# Reshaping a nanobody against an actinomycete carrier domain

The surface our nanobody covers is a patch of helices and adjoining loops, where hydrophobic side chains lie among polar and acidic ones. It belongs to a carrier domain-containing protein from Actinomycetes, and our sequence may represent just one domain.

Target: MQSETQSMIENVARKNLARVLESDVAPGDLDLDTDLAGDYGLTSLNKVVFLMSACDEAGVSLASFTEPDVAGMTTLREVTEALTRHAGEVA

Starting nanobody: QLQLVESGGGLVQAGGSMRLSCAASGSIIDILMGWHRQAPGKQRELVAAIEGDETKYDDSVKGRFTISRDNTKNTVYLQMNSLKVEDTAVYYCARLAFPSGGLYRYWGQGTQVTVSS

Every structure here is computed, so each effect on binding is a prediction rather than a measurement. Numbering runs sequentially along each chain and follows no antibody scheme. Each step alters the current lead, the best design so far, and substitutions are always in the binder.

## 1. K56L/F98N

We begin with K56L/F98N, which ranks about the same as the start. In CDR2, leucine gives up lysine's salt bridge to target Glu22 and hydrogen bond to Val20, and rests against Asn46 and Val49. In CDR3, asparagine loses phenylalanine's packing on target Thr66, Glu67 and Val70. New contacts from binder Glu51 and Leu103 may compensate. We keep the starting design.

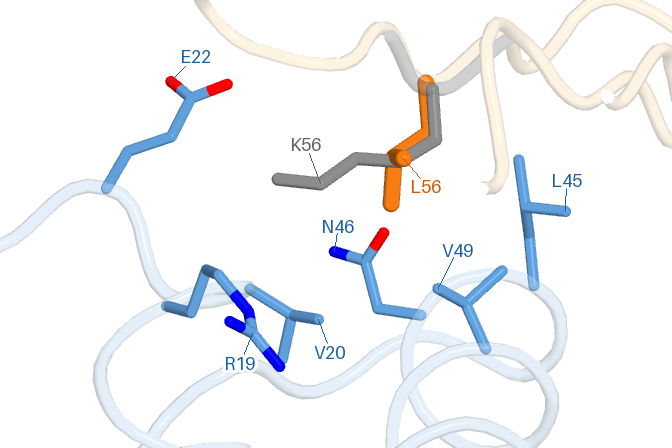
K56L is shown with target Val20, Glu22, Asn46 and Val49, with the old side chain gray, the new one orange and target residues blue. Here and below, any dashes link polar atoms that lie close in one sampled model; the text follows the consensus of the predictions, so the two can differ.

## 2. I50P/G102S

I50P/G102S ranks far worse, and the nanobody cannot be placed reliably. Beforehand, binder Ile50 has no stable contact and Gly102 only grazes the target, so lost contacts explain little. Proline may distort the backbone of CDR2.

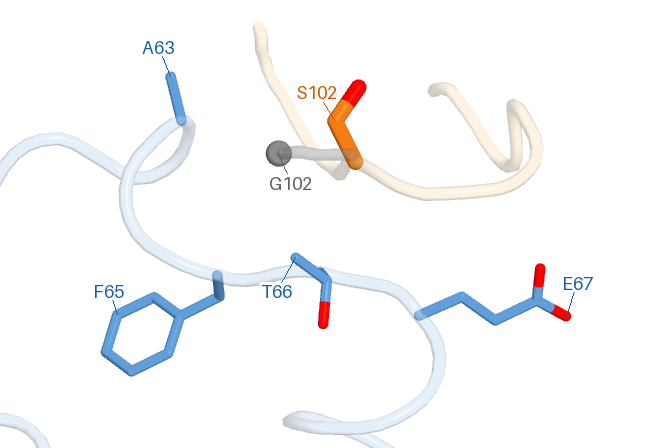
G102S is shown with target Ala63, Phe65, Thr66 and Glu67.

## 3. F98L/G101R

With F98L/G101R, the modelled interaction gets weaker. Leucine merely brushes target Glu67 where phenylalanine packed, and arginine finds no lasting partner. The binder shifts, and its Leu103 loses backbone hydrogen bonds to target Ala63 and Phe65, suggesting that CDR3 is no longer well seated.

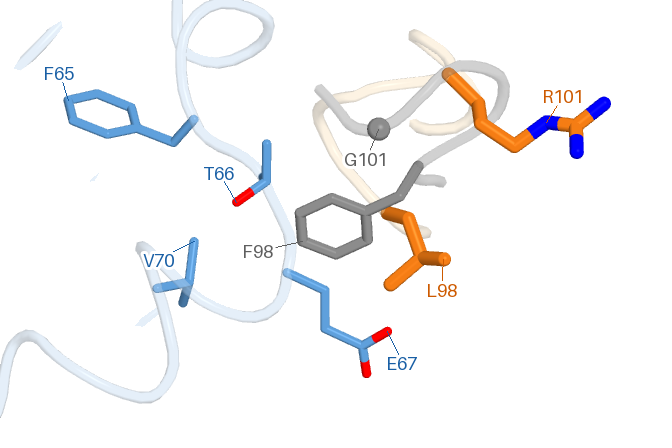
F98L/G101R appears beside target Phe65, Thr66, Glu67 and Val70.

## 4. E51T/L96N

E51T/L96N is predicted to bind far worse, with no dependable structure of the complex. In the current lead, binder Glu51 lies against target Leu45, and binder Leu96 against target Met52. Short polar replacements plausibly cover these hydrophobic residues poorly.

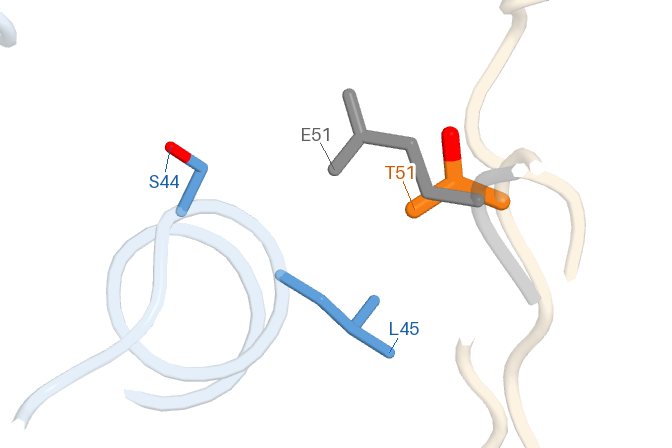
E51T appears beside target Ser44 and Leu45.

## 5. E51L/G102L

E51L/G102L ranks better and becomes the current lead. Binder Leu51 keeps glutamate's contact with target Leu45 and adds Ser44. Binder Leu102 packs against target Ala63 and Thr66, which glycine hardly reached, while binder His36 meets target Met52. Removing a charge beside a hydrophobic residue could help, as could the added packing, but we cannot separate the two substitutions.

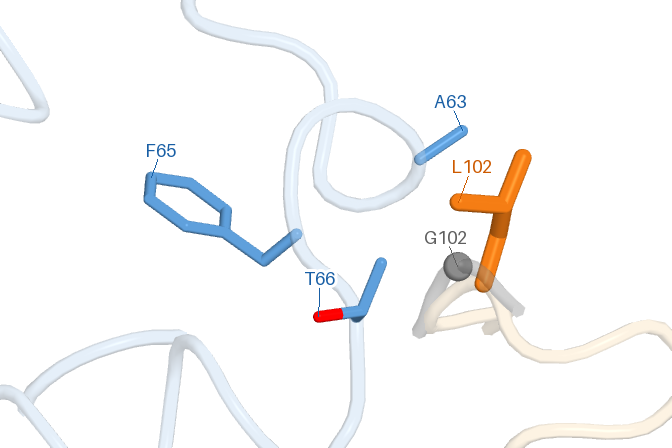
G102L is drawn with target Ala63, Phe65 and Thr66.

## 6. L103Y/R105K

After L103Y/R105K, the modelled interaction gets much weaker. Tyrosine keeps target Leu62 and reaches Val48, but the backbone hydrogen bonds to Ala63 and Phe65 disappear. Lysine retains neither arginine's salt bridge to target Asp56 nor its packing on Met52 and Leu62. A positive charge alone apparently does not preserve that arrangement.

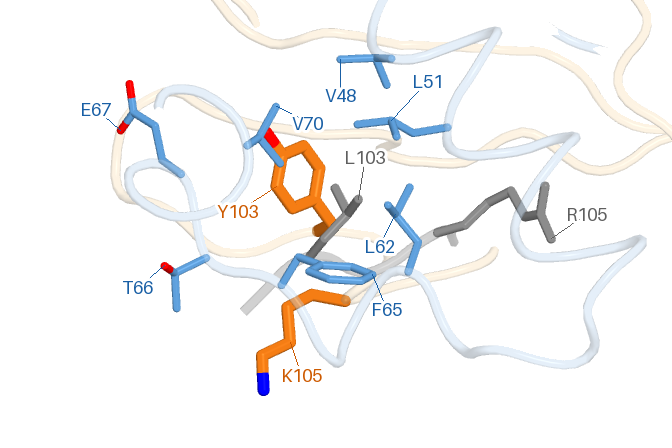
L103Y/R105K is drawn with target Val48, Leu62 and Phe65.

## 7. L32I/L102H

L32I/L102H is predicted to bind better, and we carry both forward. In CDR1, isoleucine touches target Val48 and Leu45 just as leucine does. Histidine preserves the packing on target Ala63 and Thr66 and adds a hydrogen bond to the Ala63 backbone. Next door, binder Gly101 gains a backbone hydrogen bond with target Glu67. These bonds may explain the gain, although neither substitution is tested alone.

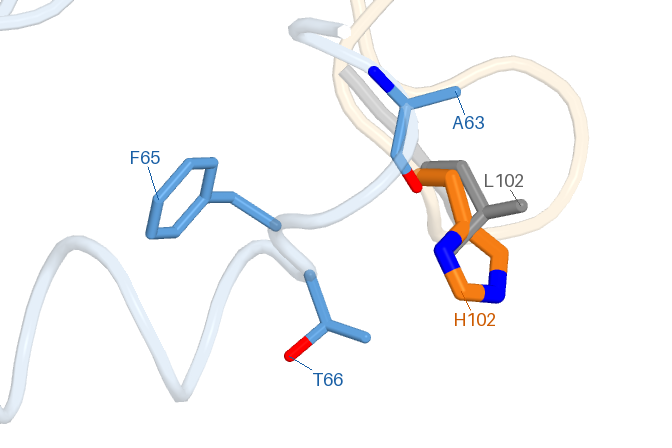
L102H is shown beside target Ala63, Phe65 and Thr66.

## 8. A49M/H102W

Next comes A49M/H102W, which ranks far lower. Methionine packs against target Leu45 and Val49, which alanine only skims, but tryptophan loses histidine's hydrogen bond and packing. The binder moves, and its framework loses contacts with target Val49 and Met52. Either larger side chain could be displacing it.

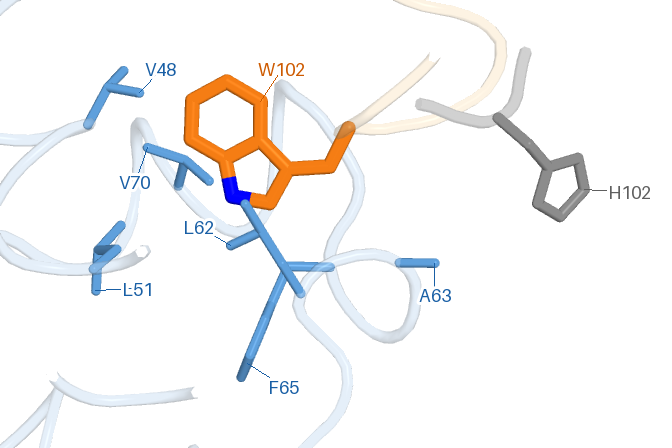
H102W is shown near target Leu62, Ala63 and Phe65, with the old binder laid onto the new pose.

## 9. T55I/L103V

T55I/L103V ranks worse. Binder position 55 only brushes target Leu45 with either residue. Valine keeps leucine's backbone hydrogen bonds and touches target Phe65 as well as Leu62. The cost may lie elsewhere, since packing on target Met52, Thr43 and Val20 is reduced.

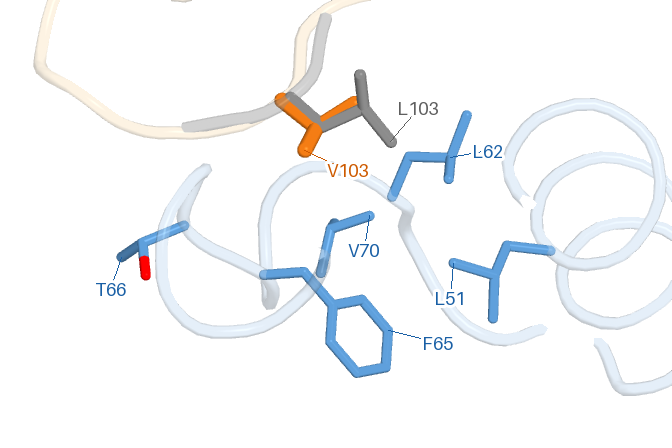
L103V appears with target Leu51, Leu62 and Phe65.

## 10. A49V/F98W

For A49V/F98W, predicted binding is far worse. Valine settles against target Leu45, and tryptophan covers target Thr66, Glu67 and Val70, as phenylalanine does. Binder Leu46 loses target Val49, but the contacts do not really explain so large a drop.

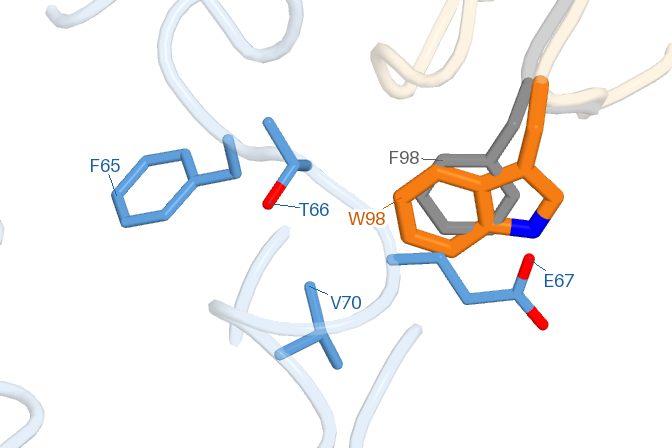
F98W appears with target Thr66, Glu67 and Val70.

## 11. F98V/L103I

F98V/L103I makes the modelled interaction much weaker. Of phenylalanine's partners, valine retains only target Glu67. Isoleucine keeps the backbone bonds and extends to target Thr66, Glu67 and Val70, yet binder His102 and Arg105 lose packing on target Ala63 and Leu62, respectively. Covering the ring's site from another position seems a poor replacement.

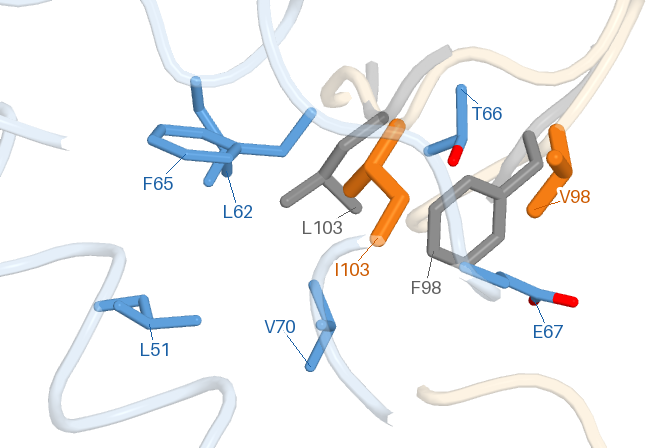
F98V/L103I is drawn with target Leu62, Thr66, Glu67 and Val70.

## 12. L51V/G101L

L51V/G101L ranks far lower and yields no trustworthy placement. In the current lead, binder Leu51 touches target Leu45, and binder Gly101 bonds to the backbone of target Glu67. Valine may lack reach, or CDR3 may need glycine's small size and flexibility.

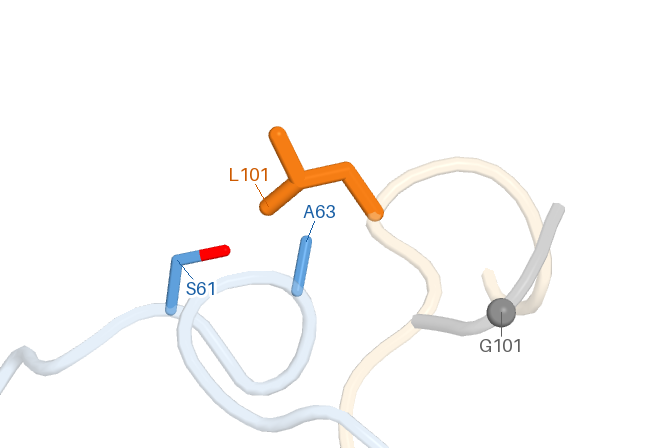
G101L is shown near target Ser61 and Ala63, with the variant laid onto the earlier design's pose.

## 13. E54D/L103F

With E54D/L103F, the nanobody is predicted to bind worse. The shorter aspartate keeps the hydrogen bond to target Thr43 but no longer packs against it. Phenylalanine preserves the backbone bonds and adds target Val48, Leu51 and Phe65 to leucine's contact with Leu62. Perhaps the ring crowds the site, or the loss at target Thr43 outweighs it.

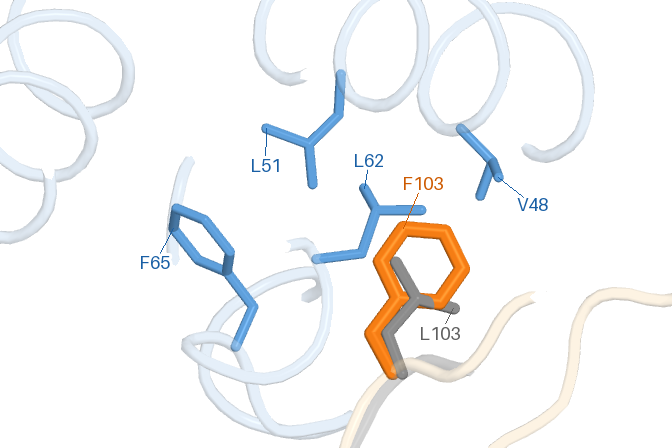
L103F is shown among target Val48, Leu51, Leu62 and Phe65.

## 14. I32L/L96A

I32L/L96A ranks higher and takes over as the current lead. Binder position 32 returns to leucine, keeping target Val48 and releasing Leu45, which binder Lys56 now touches. Alanine, like the leucine before it, meets target Met52, although binder His36 no longer does. A smaller residue may let CDR3 settle more comfortably, but the contacts offer no clear explanation.

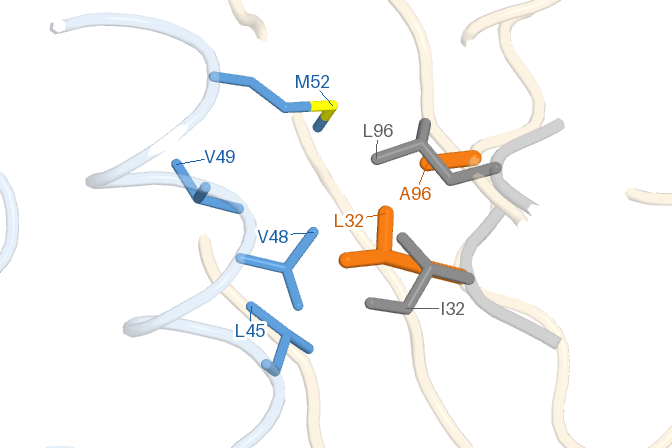
I32L/L96A appears beside target Leu45, Val48, Val49 and Met52.

## 15. L32M/F98K

The modelled interaction with L32M/F98K gets far weaker. Methionine adds target Leu45 alongside Val48, but lysine only grazes target Glu67, leaving the ring's packing unreplaced despite its complementary charge. The pose shifts, and binder Ala96 loses target Met52.

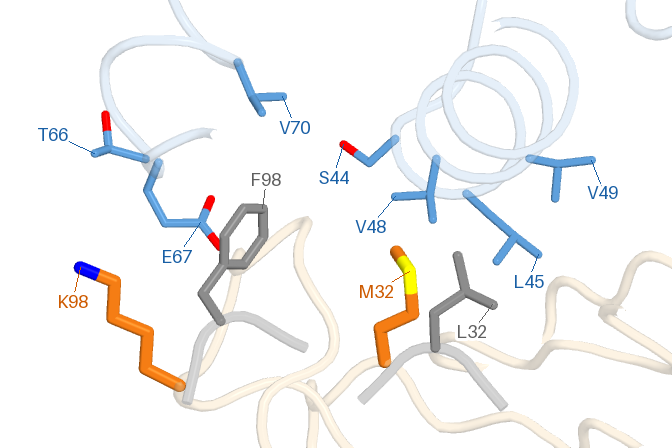
L32M/F98K is drawn with target Leu45, Val48, Thr66, Glu67 and Val70.

## 16. L51H/F98L

L51H/F98L ranks far worse. Histidine keeps target Leu45 but loses Ser44, and leucine keeps target Glu67 but loses Thr66 and Val70. As in step 3, leucine appears unable to span the surface beneath the ring, though its companion substitution may share the blame.

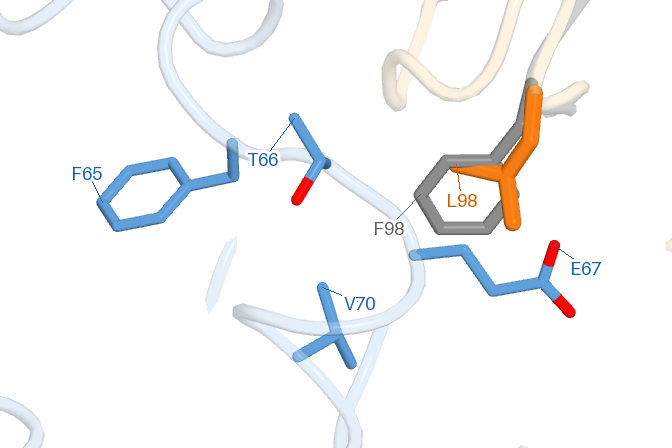
F98L is shown with target Thr66, Glu67 and Val70.

## What this target wants

The best design comes from step 14. It ranks far better than the start and has a confidently predicted interface. With position 32 restored, its net substitutions are E51L/L96A/G102H.

Final nanobody: QLQLVESGGGLVQAGGSMRLSCAASGSIIDILMGWHRQAPGKQRELVAAILGDETKYDDSVKGRFTISRDNTKNTVYLQMNSLKVEDTAVYYCARAAFPSGHLYRYWGQGTQVTVSS

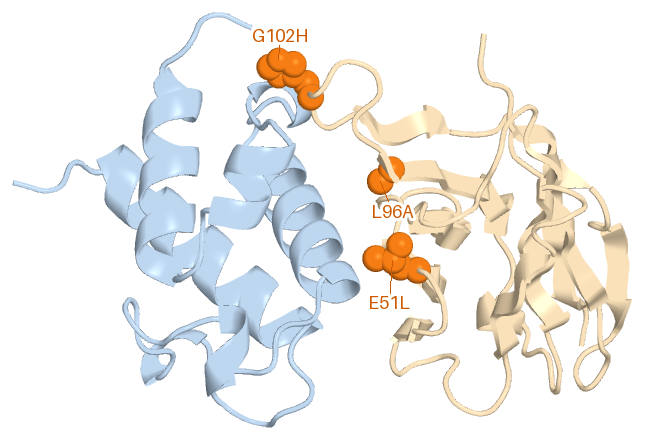
The final complex shows the target in pale blue and the binder in pale orange, with side chains that differ from the start as orange spheres.

Around target Leu45, Val48, Val49 and Met52, the predictions favor modest hydrophobic side chains: leucines at binder positions 32, 46 and 51, and alanine at 96. Beside them, binder Glu54 hydrogen-bonds to target Thr43, and binder Lys56 lies against target Val20.

Along target Ala63 to Glu67, they favor a CDR3 that bonds to the backbone, using a compact Gly101, a hydrogen-bonding His102 and a hydrophobic Leu103. Binder Phe98 lays its ring across target Thr66, Glu67 and Val70, while binder Arg105 pairs with target Asp56.

Because substitutions come in pairs, the warnings are tentative. Every pair that replaces binder Gly101, Leu103 or Arg105 ranks lower, as does every pair replacing Phe98 except the neutral K56L/F98N. The predictions also discourage proline at binder position 50, extra bulk at 49 and tryptophan at 102. Overall, they favor adding packing only where the existing pose and backbone hydrogen bonds survive.